# Reshaping a minibinder against a Prosthecochloris ferredoxin

The target is a 4Fe-4S ferredoxin from Prosthecochloris: MSDTAKKRRRGRLTVPRKEIAWYPTIEPDACNSCCSCYDFCPKGVFASGEVEGLRRRPKMEVTQPYNCIVLCTACEKVCAAGAISFPKREDFERYVEYYE

The starting design is a 93-residue minibinder: GDEDERNDRFRLRIIERIRRFLENGIYNPREARRVIREIVRMAREAGDEDIEAFARRLLKRLESGKLTPRELKKFFEAFLEWLEAFPRDLQDQ

Computed backbone of the complex, before any changes:
């Protein structure tokens, strides 16, 4: 285990976070309001949206997109409905610089 | 510096504990709760508020009894991916 774990480098963003369009997108027609993304993410990216019509549980929304860690896609695994998608990683790797 | 190295070792210990749980393949809810309680203690000791908050949220979900073994596996896998995604500096941005 420890022999395969590499020493993690420090990293920084090459531009301000709000200039980087990396965050999840929730497809509202696919979302089943299970709240797993909200329960999972410690960065507060998600919240319940407003009630629409007669639904008892509102759809999940991305309310704090810039709290999402650049290149992170972990919440996709807990969305059983497959409603969460992310941009292509290769289009965003230039925004992360590793040093030390 | 020294704080960054200490936090790196702390994160590696948590990653190893999660990997060991996943490798056993059983996904026992009682064992999952023990692992997560240990992670809560380790995160509190290290002062990592994000990991502590996540572990406490997952523990509350586990204690409700509503997670199937498949869902429990997916939450642990997602937590592992989140922990391994980046250097700590990026997680604070």
């Amino acid at each position: 285990m420890s022999d395969t774990a590499k020493k993690r480098r420090r990293g920084r963003l090459t531009v301000p976070r709000k200039e980087i369009a990396w965050y999840p997108t929730i497809e509202p027609d696919a979302c089943n309001s299970c709240c797993s993304c909200y329960d999972f993410c410690p960065k507060g990216v998600f919240a319940s949206g407003e009630v629409e019509g007669l639904r008892r549980r509102p759809k999940m929304e991305v309310t704090q997109p810039y709290n999402c860690i650049v290149l992170c896609t972990a919440c996709e695994k807990v969305c059983a409905a497959g409603a969460i998608s992310f941009p292509k990683r290769e289009d965003f790797e230039r925004y992360v610089e590793y040093y030390e | 510096g020294d704080e960054d190295e200490r936090n790196d070792r702390f994160r590696l210990r948590i990653i190893e504990r999660i990997r060991r749980f996943l490798e056993n393949g059983i996904y026992n809810p009682r064992e999952a709760r023990r692992v997560i309680r240990e992670i809560v203690r380790m995160a509190r000791e290290a002062g990592d508020e994000d990991i502590e908050a996540f572990a406490r949220r997952l523990l509350k979900r586990l204690e409700s009894g509503k997670l199937t073994p498949r869902e429990l596996k997916k939450f642990f896998e997602a937590f592992l991916e989140w922990l391994e995604a980046f250097p700590r500096d990026l997680q604070d941005q």

The site combines a hydrophobic patch, including the target's Phe40, Pro42 and Ile69, with charged neighbours such as Asp39 and Lys77 and an arginine-rich stretch near the N-terminus. The binder approaches mainly with helices 3 and 4 and its C-terminal tail.

All the structures and effects we will discuss come from computation, not experiment. Each mutant is built on the best design so far, the incumbent, and compared with it.

## 1. Q91E

For Q91E, the predicted direction of binding is flat. In the binder's tail, Gln91 touches the target's Ile69 and makes a backbone hydrogen bond with Lys43, whereas glutamate only grazes Arg12 and Leu13. The old contacts appear dispensable, and we keep the starting design.

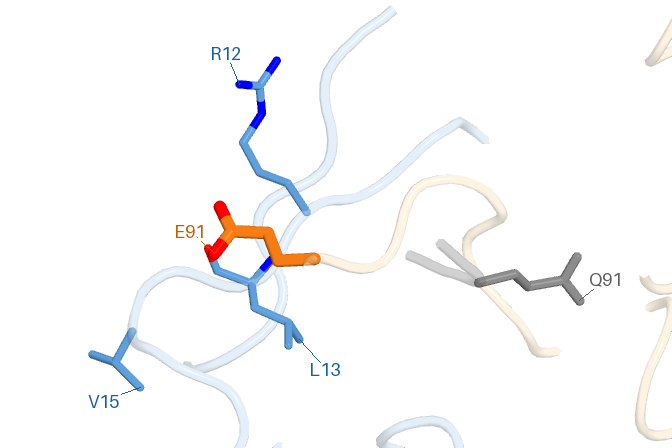
Q91E near the target's Arg12, Leu13 and Val15, with the old binder laid onto the new pose; in all close-ups, old side chains are gray, new ones orange and target residues blue. Here and below, any dashes link polar atoms that lie close in one sampled model; some don't hold up in repeat predictions, and the text doesn't count them.

## 2. F54I

Here the substitution is F54I, and predicted binding improves. On helix 3, both side chains lie against the target's Phe40 and Pro42. Elsewhere, the binder's Asp8 gains a salt bridge to Arg10, while Arg57 loses a hydrogen bond to the Tyr38 backbone. Compact isoleucine may fit the patch better, though its unchanged partners leave that uncertain. This becomes the incumbent.

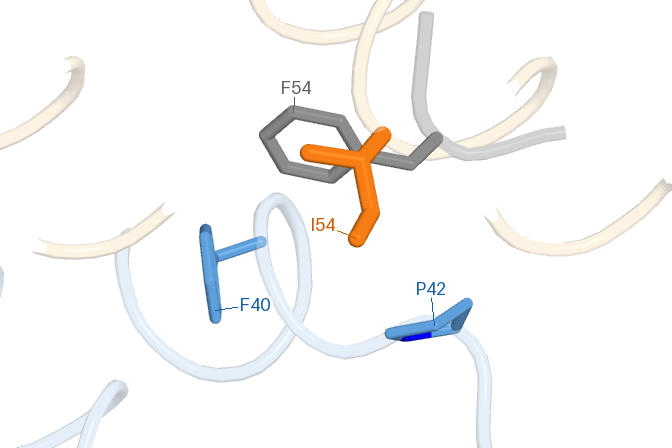
F54I beside the target's Phe40 and Pro42.

## 3. I54Y, E77Y and W82F

It seems that the I54Y, E77Y, W82F mutant binds far less strongly than the incumbent, according to the prediction. Tyr54 keeps the target's Phe40 and Pro42. On helix 4, Tyr77 hardly reaches the target's Lys77, which glutamate lay against, and Phe82 loses tryptophan's contact with Phe40. We cannot apportion the blame, and all three are dropped.

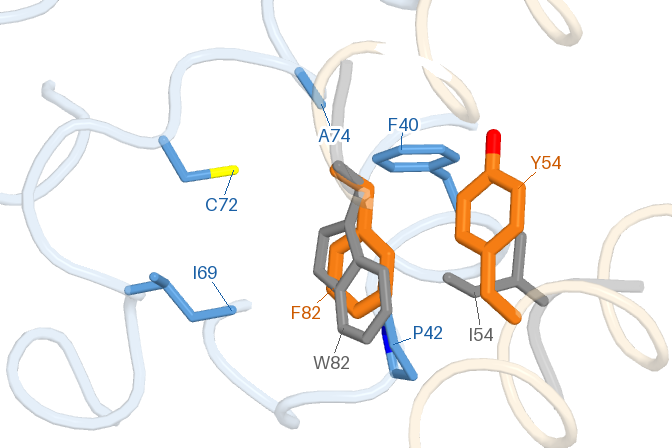
W82F and I54Y with the target's Phe40, Pro42 and Ile69.

## 4. F86E, L90T and Q91F

Together, F86E, L90T and Q91F probably leave modelled binding just as tight. At the end of helix 4, Glu86 still meets the target's Ile69. In the tail, Thr90 gives up leucine's hold on Gly11 and Val96, while Phe91 spreads across Leu13 to Pro16. Gains may offset losses; none is kept.

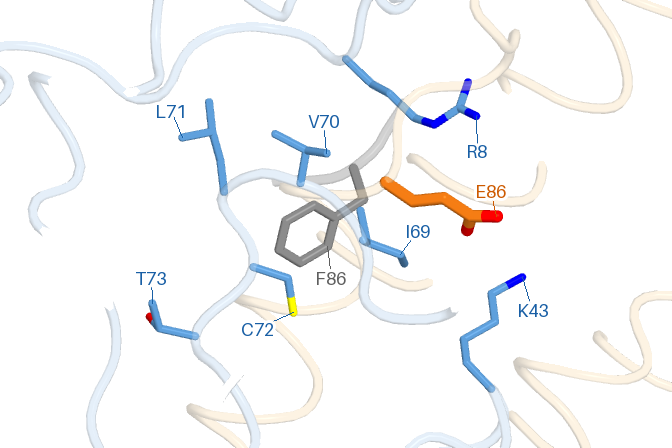
F86E near the target's Arg8, Ile69 and Leu71.

## 5. D4R

D4R moves predicted binding neither up nor down. On helix 1, Asp4 forms a salt bridge with the target's Arg10. Arginine instead lies against that like-charged residue and makes a backbone hydrogen bond with it. The bridge seems to be worth little, and the incumbent stays.

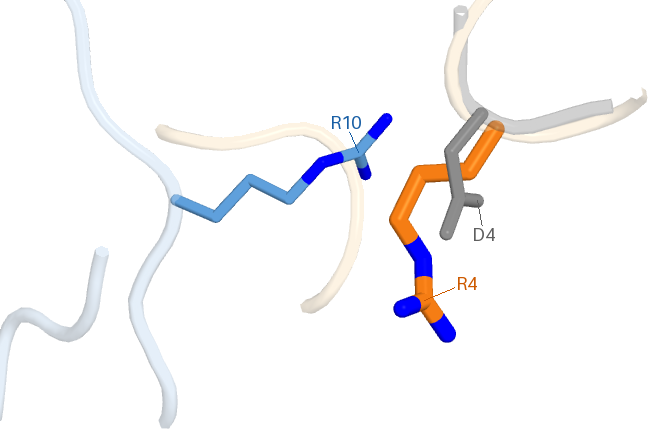
D4R beside the target's Arg10.

## 6. R11E

With R11E, computed binding holds. This helix 1 substitution turns a like-charge encounter with the target's Arg8 into a salt bridge, but the binder's Asp8 loses its bridge to Arg10. One ion pair may simply replace another, so we move on without it.

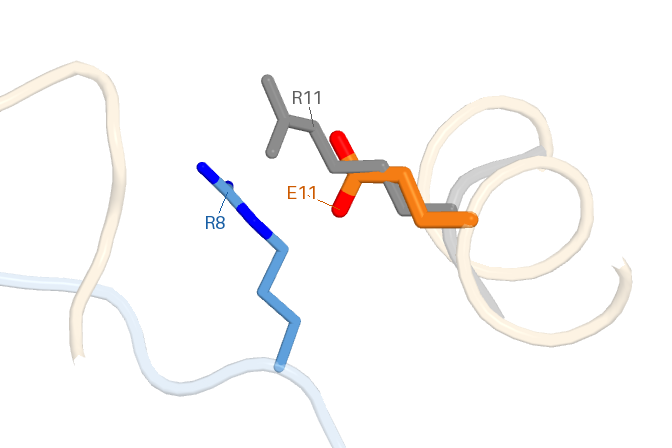
R11E beside the target's Arg8.

## 7. F75W

The F75W mutant is predicted to bind more strongly than the incumbent. On helix 4, phenylalanine covers the target's Phe40 and Val78. Tryptophan keeps both and extends to Ser36 and Asp39. Its larger ring plausibly buries more surface while suiting the patch's polar rim. We carry it forward.

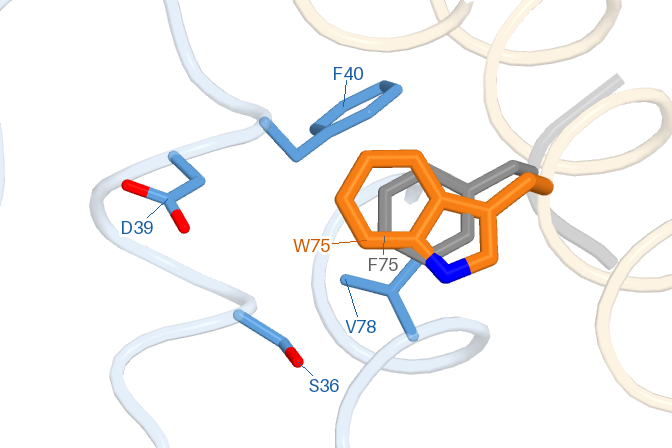
F75W against the target's Ser36, Asp39, Phe40 and Val78.

## 8. L12F, A85I and P87L

L12F, A85I and P87L probably leave the binder holding on more tightly, as modelled. Position 12, on helix 1, has no lasting target contact either way, and position 87, on helix 4, only skims the target. Nearby, Ala85 touches just the target's Cys72, whereas isoleucine also reaches Ile69 and Leu71. That added hydrophobic packing is a tempting explanation, but it is not isolated here. All three enter the incumbent.

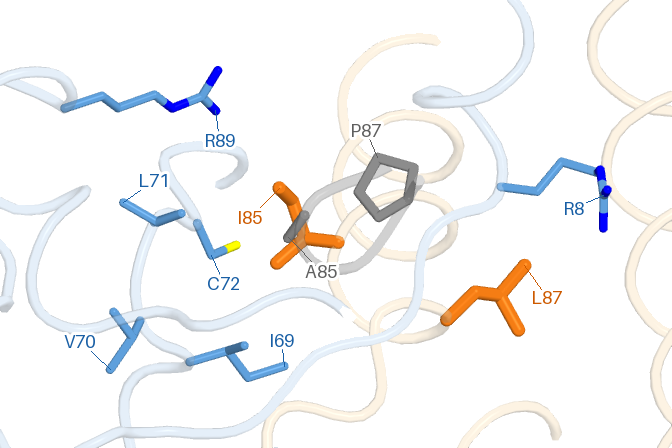
A85I and P87L near the target's Arg8, Ile69, Leu71 and Cys72.

## 9. R88L

For R88L, the predicted trend is level. At the end of helix 4, leucine trades arginine's hydrogen bond to the target's Tyr98 for packing against Tyr98 and Arg9. The backbone-to-backbone hydrogen bond with Gly11 survives, perhaps explaining the tolerance. Arg88 stays.

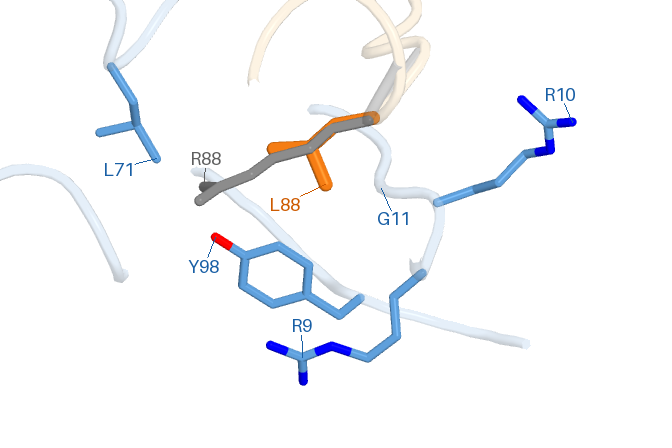
R88L near the target's Arg9, Gly11 and Tyr98.

## 10. A53L, W82F and R88L

When A53L, W82F and R88L come together, predicted binding worsens. Leu53, on helix 3, makes fuller contact with the target's Pro42 than alanine does, while the binder's Arg57 loses that contact. Phe82 picks up Lys43 but lets go of Phe40. Leu88 again meets Tyr98 and is neutral alone, so suspicion falls on the other two. We discard the set.

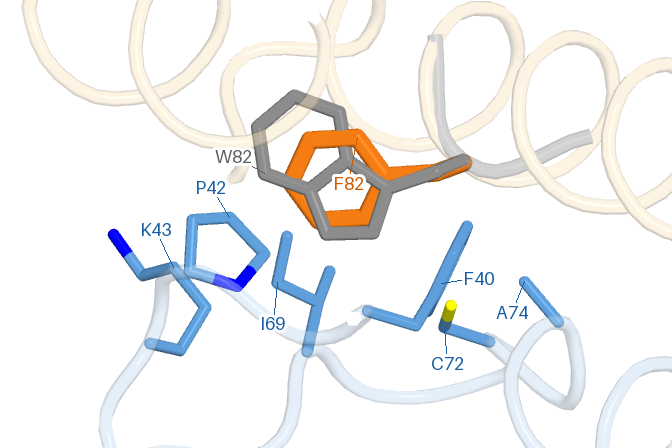
W82F among the target's Phe40, Pro42, Lys43 and Ile69.

## 11. I51V, W82F and R88L

The I51V, W82F, R88L mutant seems, in the model, to bind less strongly than the incumbent. Position 51, on helix 3, has no regular target contact, and Leu88 behaves as it does alone. Phe82 again loses the target's Phe40, and the binder's Glu81 loses its salt bridge to Arg89. The recurring loss of Phe40 implicates W82F without proving the case. Nothing is retained.

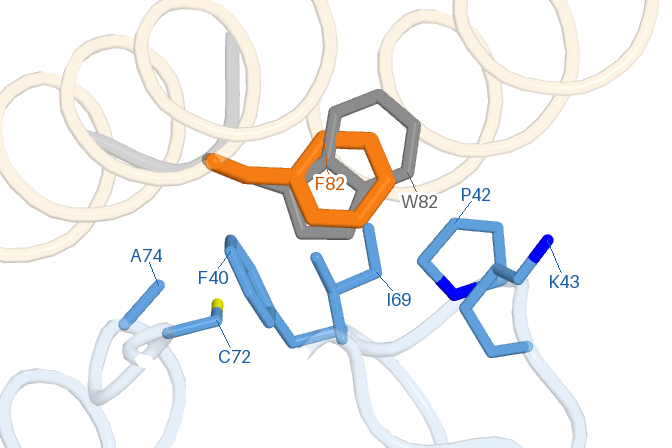
W82F with the target's Phe40, Pro42, Lys43 and Ile69.

## 12. Q91H

Q91H probably leaves computed binding where it is. Gln91 now only brushes the target's Leu13, and histidine finds no consistent partner. The binder's Gln93 loses its hydrogen bond to the Leu13 backbone at no evident cost. We keep glutamine.

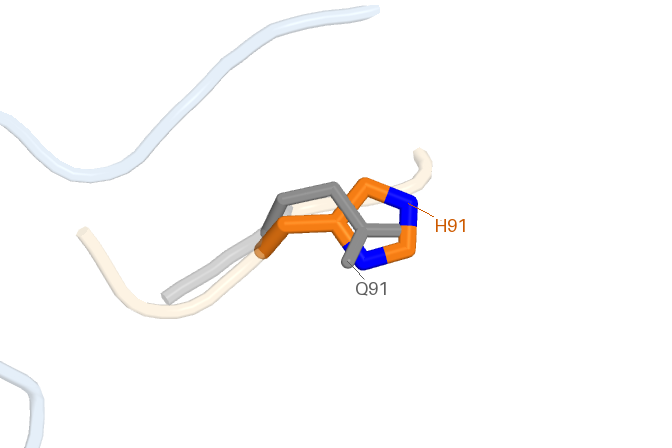
Q91H, with no target residue close enough to draw.

## 13. I85L

For I85L, predicted binding heads downward. Isoleucine spans the target's Ile69, Leu71 and Cys72; leucine keeps only Cys72, as alanine did. These side chains are isomers, so shape appears decisive: branching next to the backbone may put the bulk where this surface needs it. Ile85 remains.

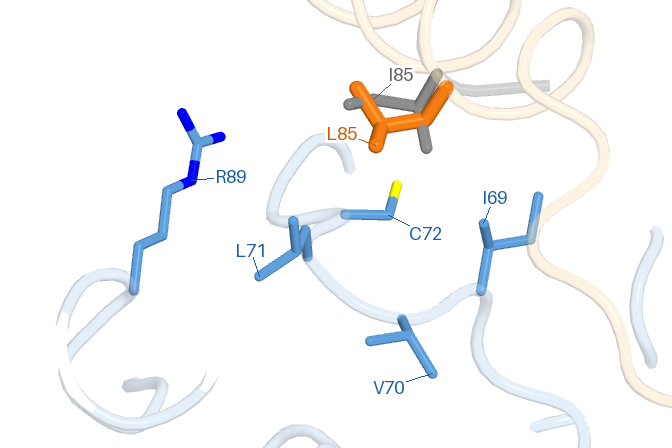
I85L facing the target's Ile69, Leu71 and Cys72.

## 14. D4R

We meet D4R on a new background, and predicted binding holds. Asp4 no longer has a stable target contact. Arginine reaches the target's Arg10, where added packing may balance charge repulsion. The incumbent is unchanged.

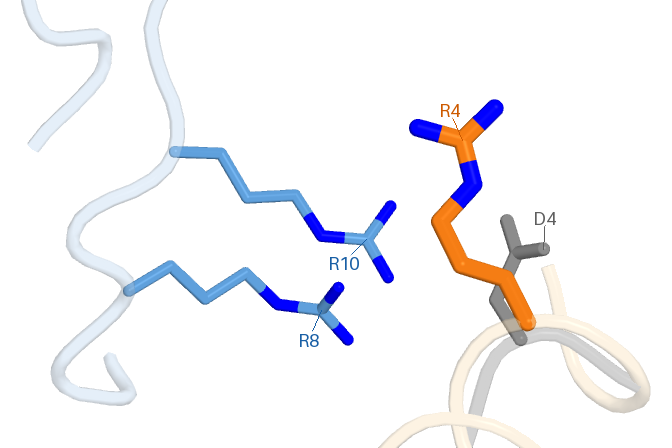
D4R near the target's Arg8 and Arg10.

## 15. N7M

The N7M mutant is expected to bind about as strongly as the incumbent. Neither side chain at this helix 1 position stays in touch with the target, so methionine's hydrophobicity presumably has little to work on. It is not adopted.

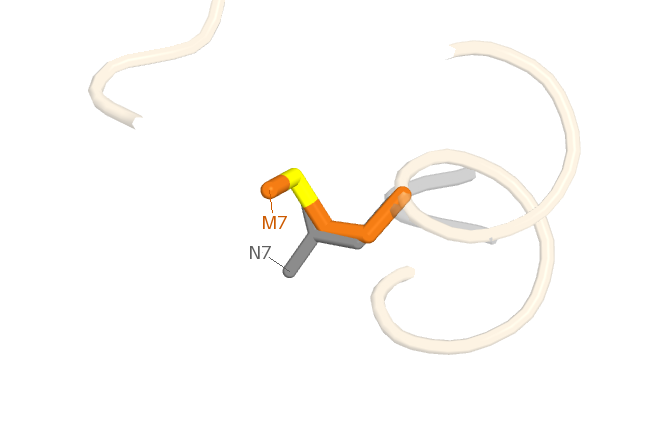
N7M, with no target residue within drawing range.

## 16. D50E

D50E probably leaves the predicted grip just as tight. On helix 3, aspartate scarcely reaches the target's Lys43, while the longer glutamate forms a salt bridge. Such pairs often yield little because water competes for both charges. Asp50 stays.

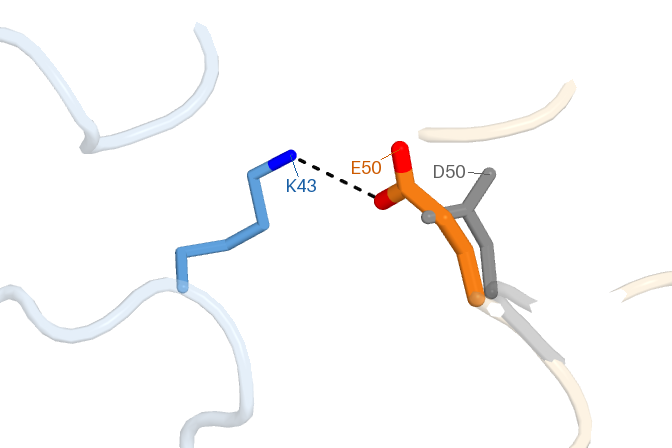
D50E beside the target's Lys43.

## 17. F79Y

With F79Y, the computed direction is downward. Both rings, on helix 4, only graze the target's Phe40. The binder's Gln93 loses its hydrogen bond to Leu13, but so it does in neutral mutants, and the contacts offer no real explanation. Perhaps the hydroxyl disturbs the binder's own packing. We keep Phe79.

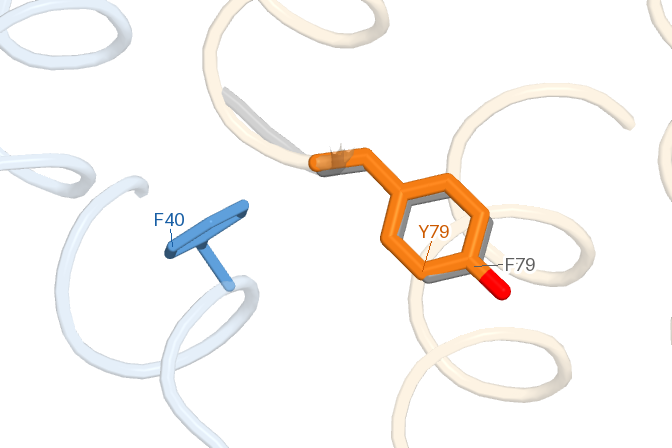
F79Y near the target's Phe40.

## 18. I54L, A78P and D92H

Under I54L, A78P and D92H, predicted binding worsens sharply. Leu54 keeps the target's Phe40 and Pro42, while His92, in the tail, trades aspartate's contacts with Arg17 for Leu13. Pro78 adds Val78 to alanine's partners, but proline lacks the amide hydrogen a helix needs. The binder's Glu81 loses a hydrogen bond to the Thr73 backbone, consistent with a distorted helix 4, though any of the three could contribute. None is carried forward.

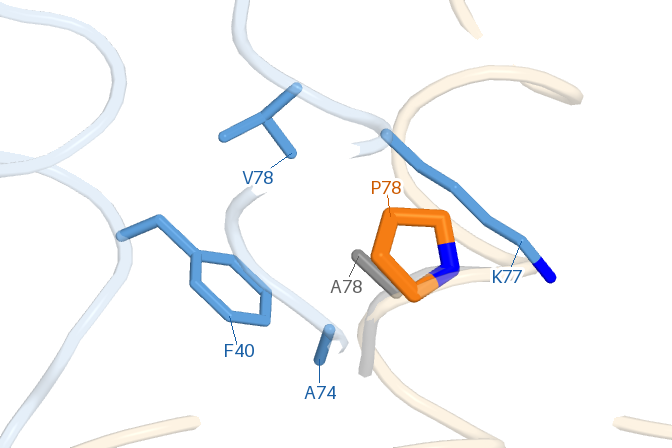
A78P against the target's Phe40, Ala74, Lys77 and Val78.

## 19. A78L

The A78L mutant is predicted to bind far less strongly than the incumbent. Ala78 nestles against the target's Phe40, Ala74 and Lys77. With leucine, no reliable bound arrangement emerges, so we cannot describe new contacts. Most likely there is too little room, and alanine stays.

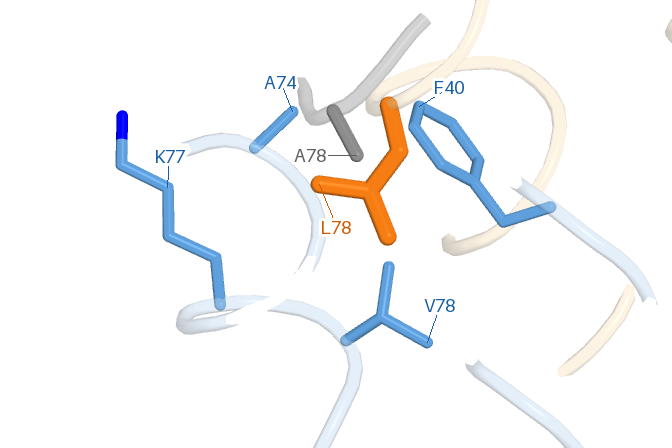
A78L with the target's Phe40, Ala74, Lys77 and Val78.

## What this target wants

The overall best design is the mutant from section 8, carrying L12F, F54I, F75W, A85I and P87L. It is predicted to bind far better than the start, with a confidently modelled interface.

Its sequence is: GDEDERNDRFRFRIIERIRRFLENGIYNPREARRVIREIVRMAREAGDEDIEAIARRLLKRLESGKLTPRELKKWFEAFLEWLEIFLRDLQDQ

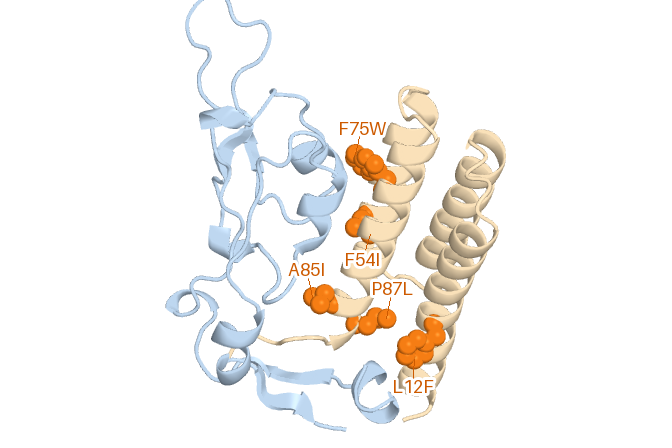
The final complex, with the target pale blue, the binder pale orange and side chains that differ from the start as orange spheres.

The predictions favor closely fitted hydrophobic side chains around the target's Phe40: isoleucine at binder position 54, a broad tryptophan at 75, a small alanine at 78 and, on less direct evidence, tryptophan at 82. At 85 they favor isoleucine, reaching the target's Ile69, Leu71 and Cys72.

Polar contacts frame this core. The binder's Arg57 hydrogen-bonds to the backbone of Tyr38, Asp39 and Cys41, Arg61 pairs with Asp39, and Glu81 engages Thr73, Lys77 and Arg89, though none of the three is varied here. Substitutions at binder positions 4, 7, 11, 50, 88 and 91 make little predicted difference, even when they add a salt bridge.

The predictions argue against leucine at 78 or 85 and tyrosine at 79 and, more tentatively, against proline at 78 and phenylalanine at 82. On this surface, they favor getting the shape of the core to match over adding charges at its edge.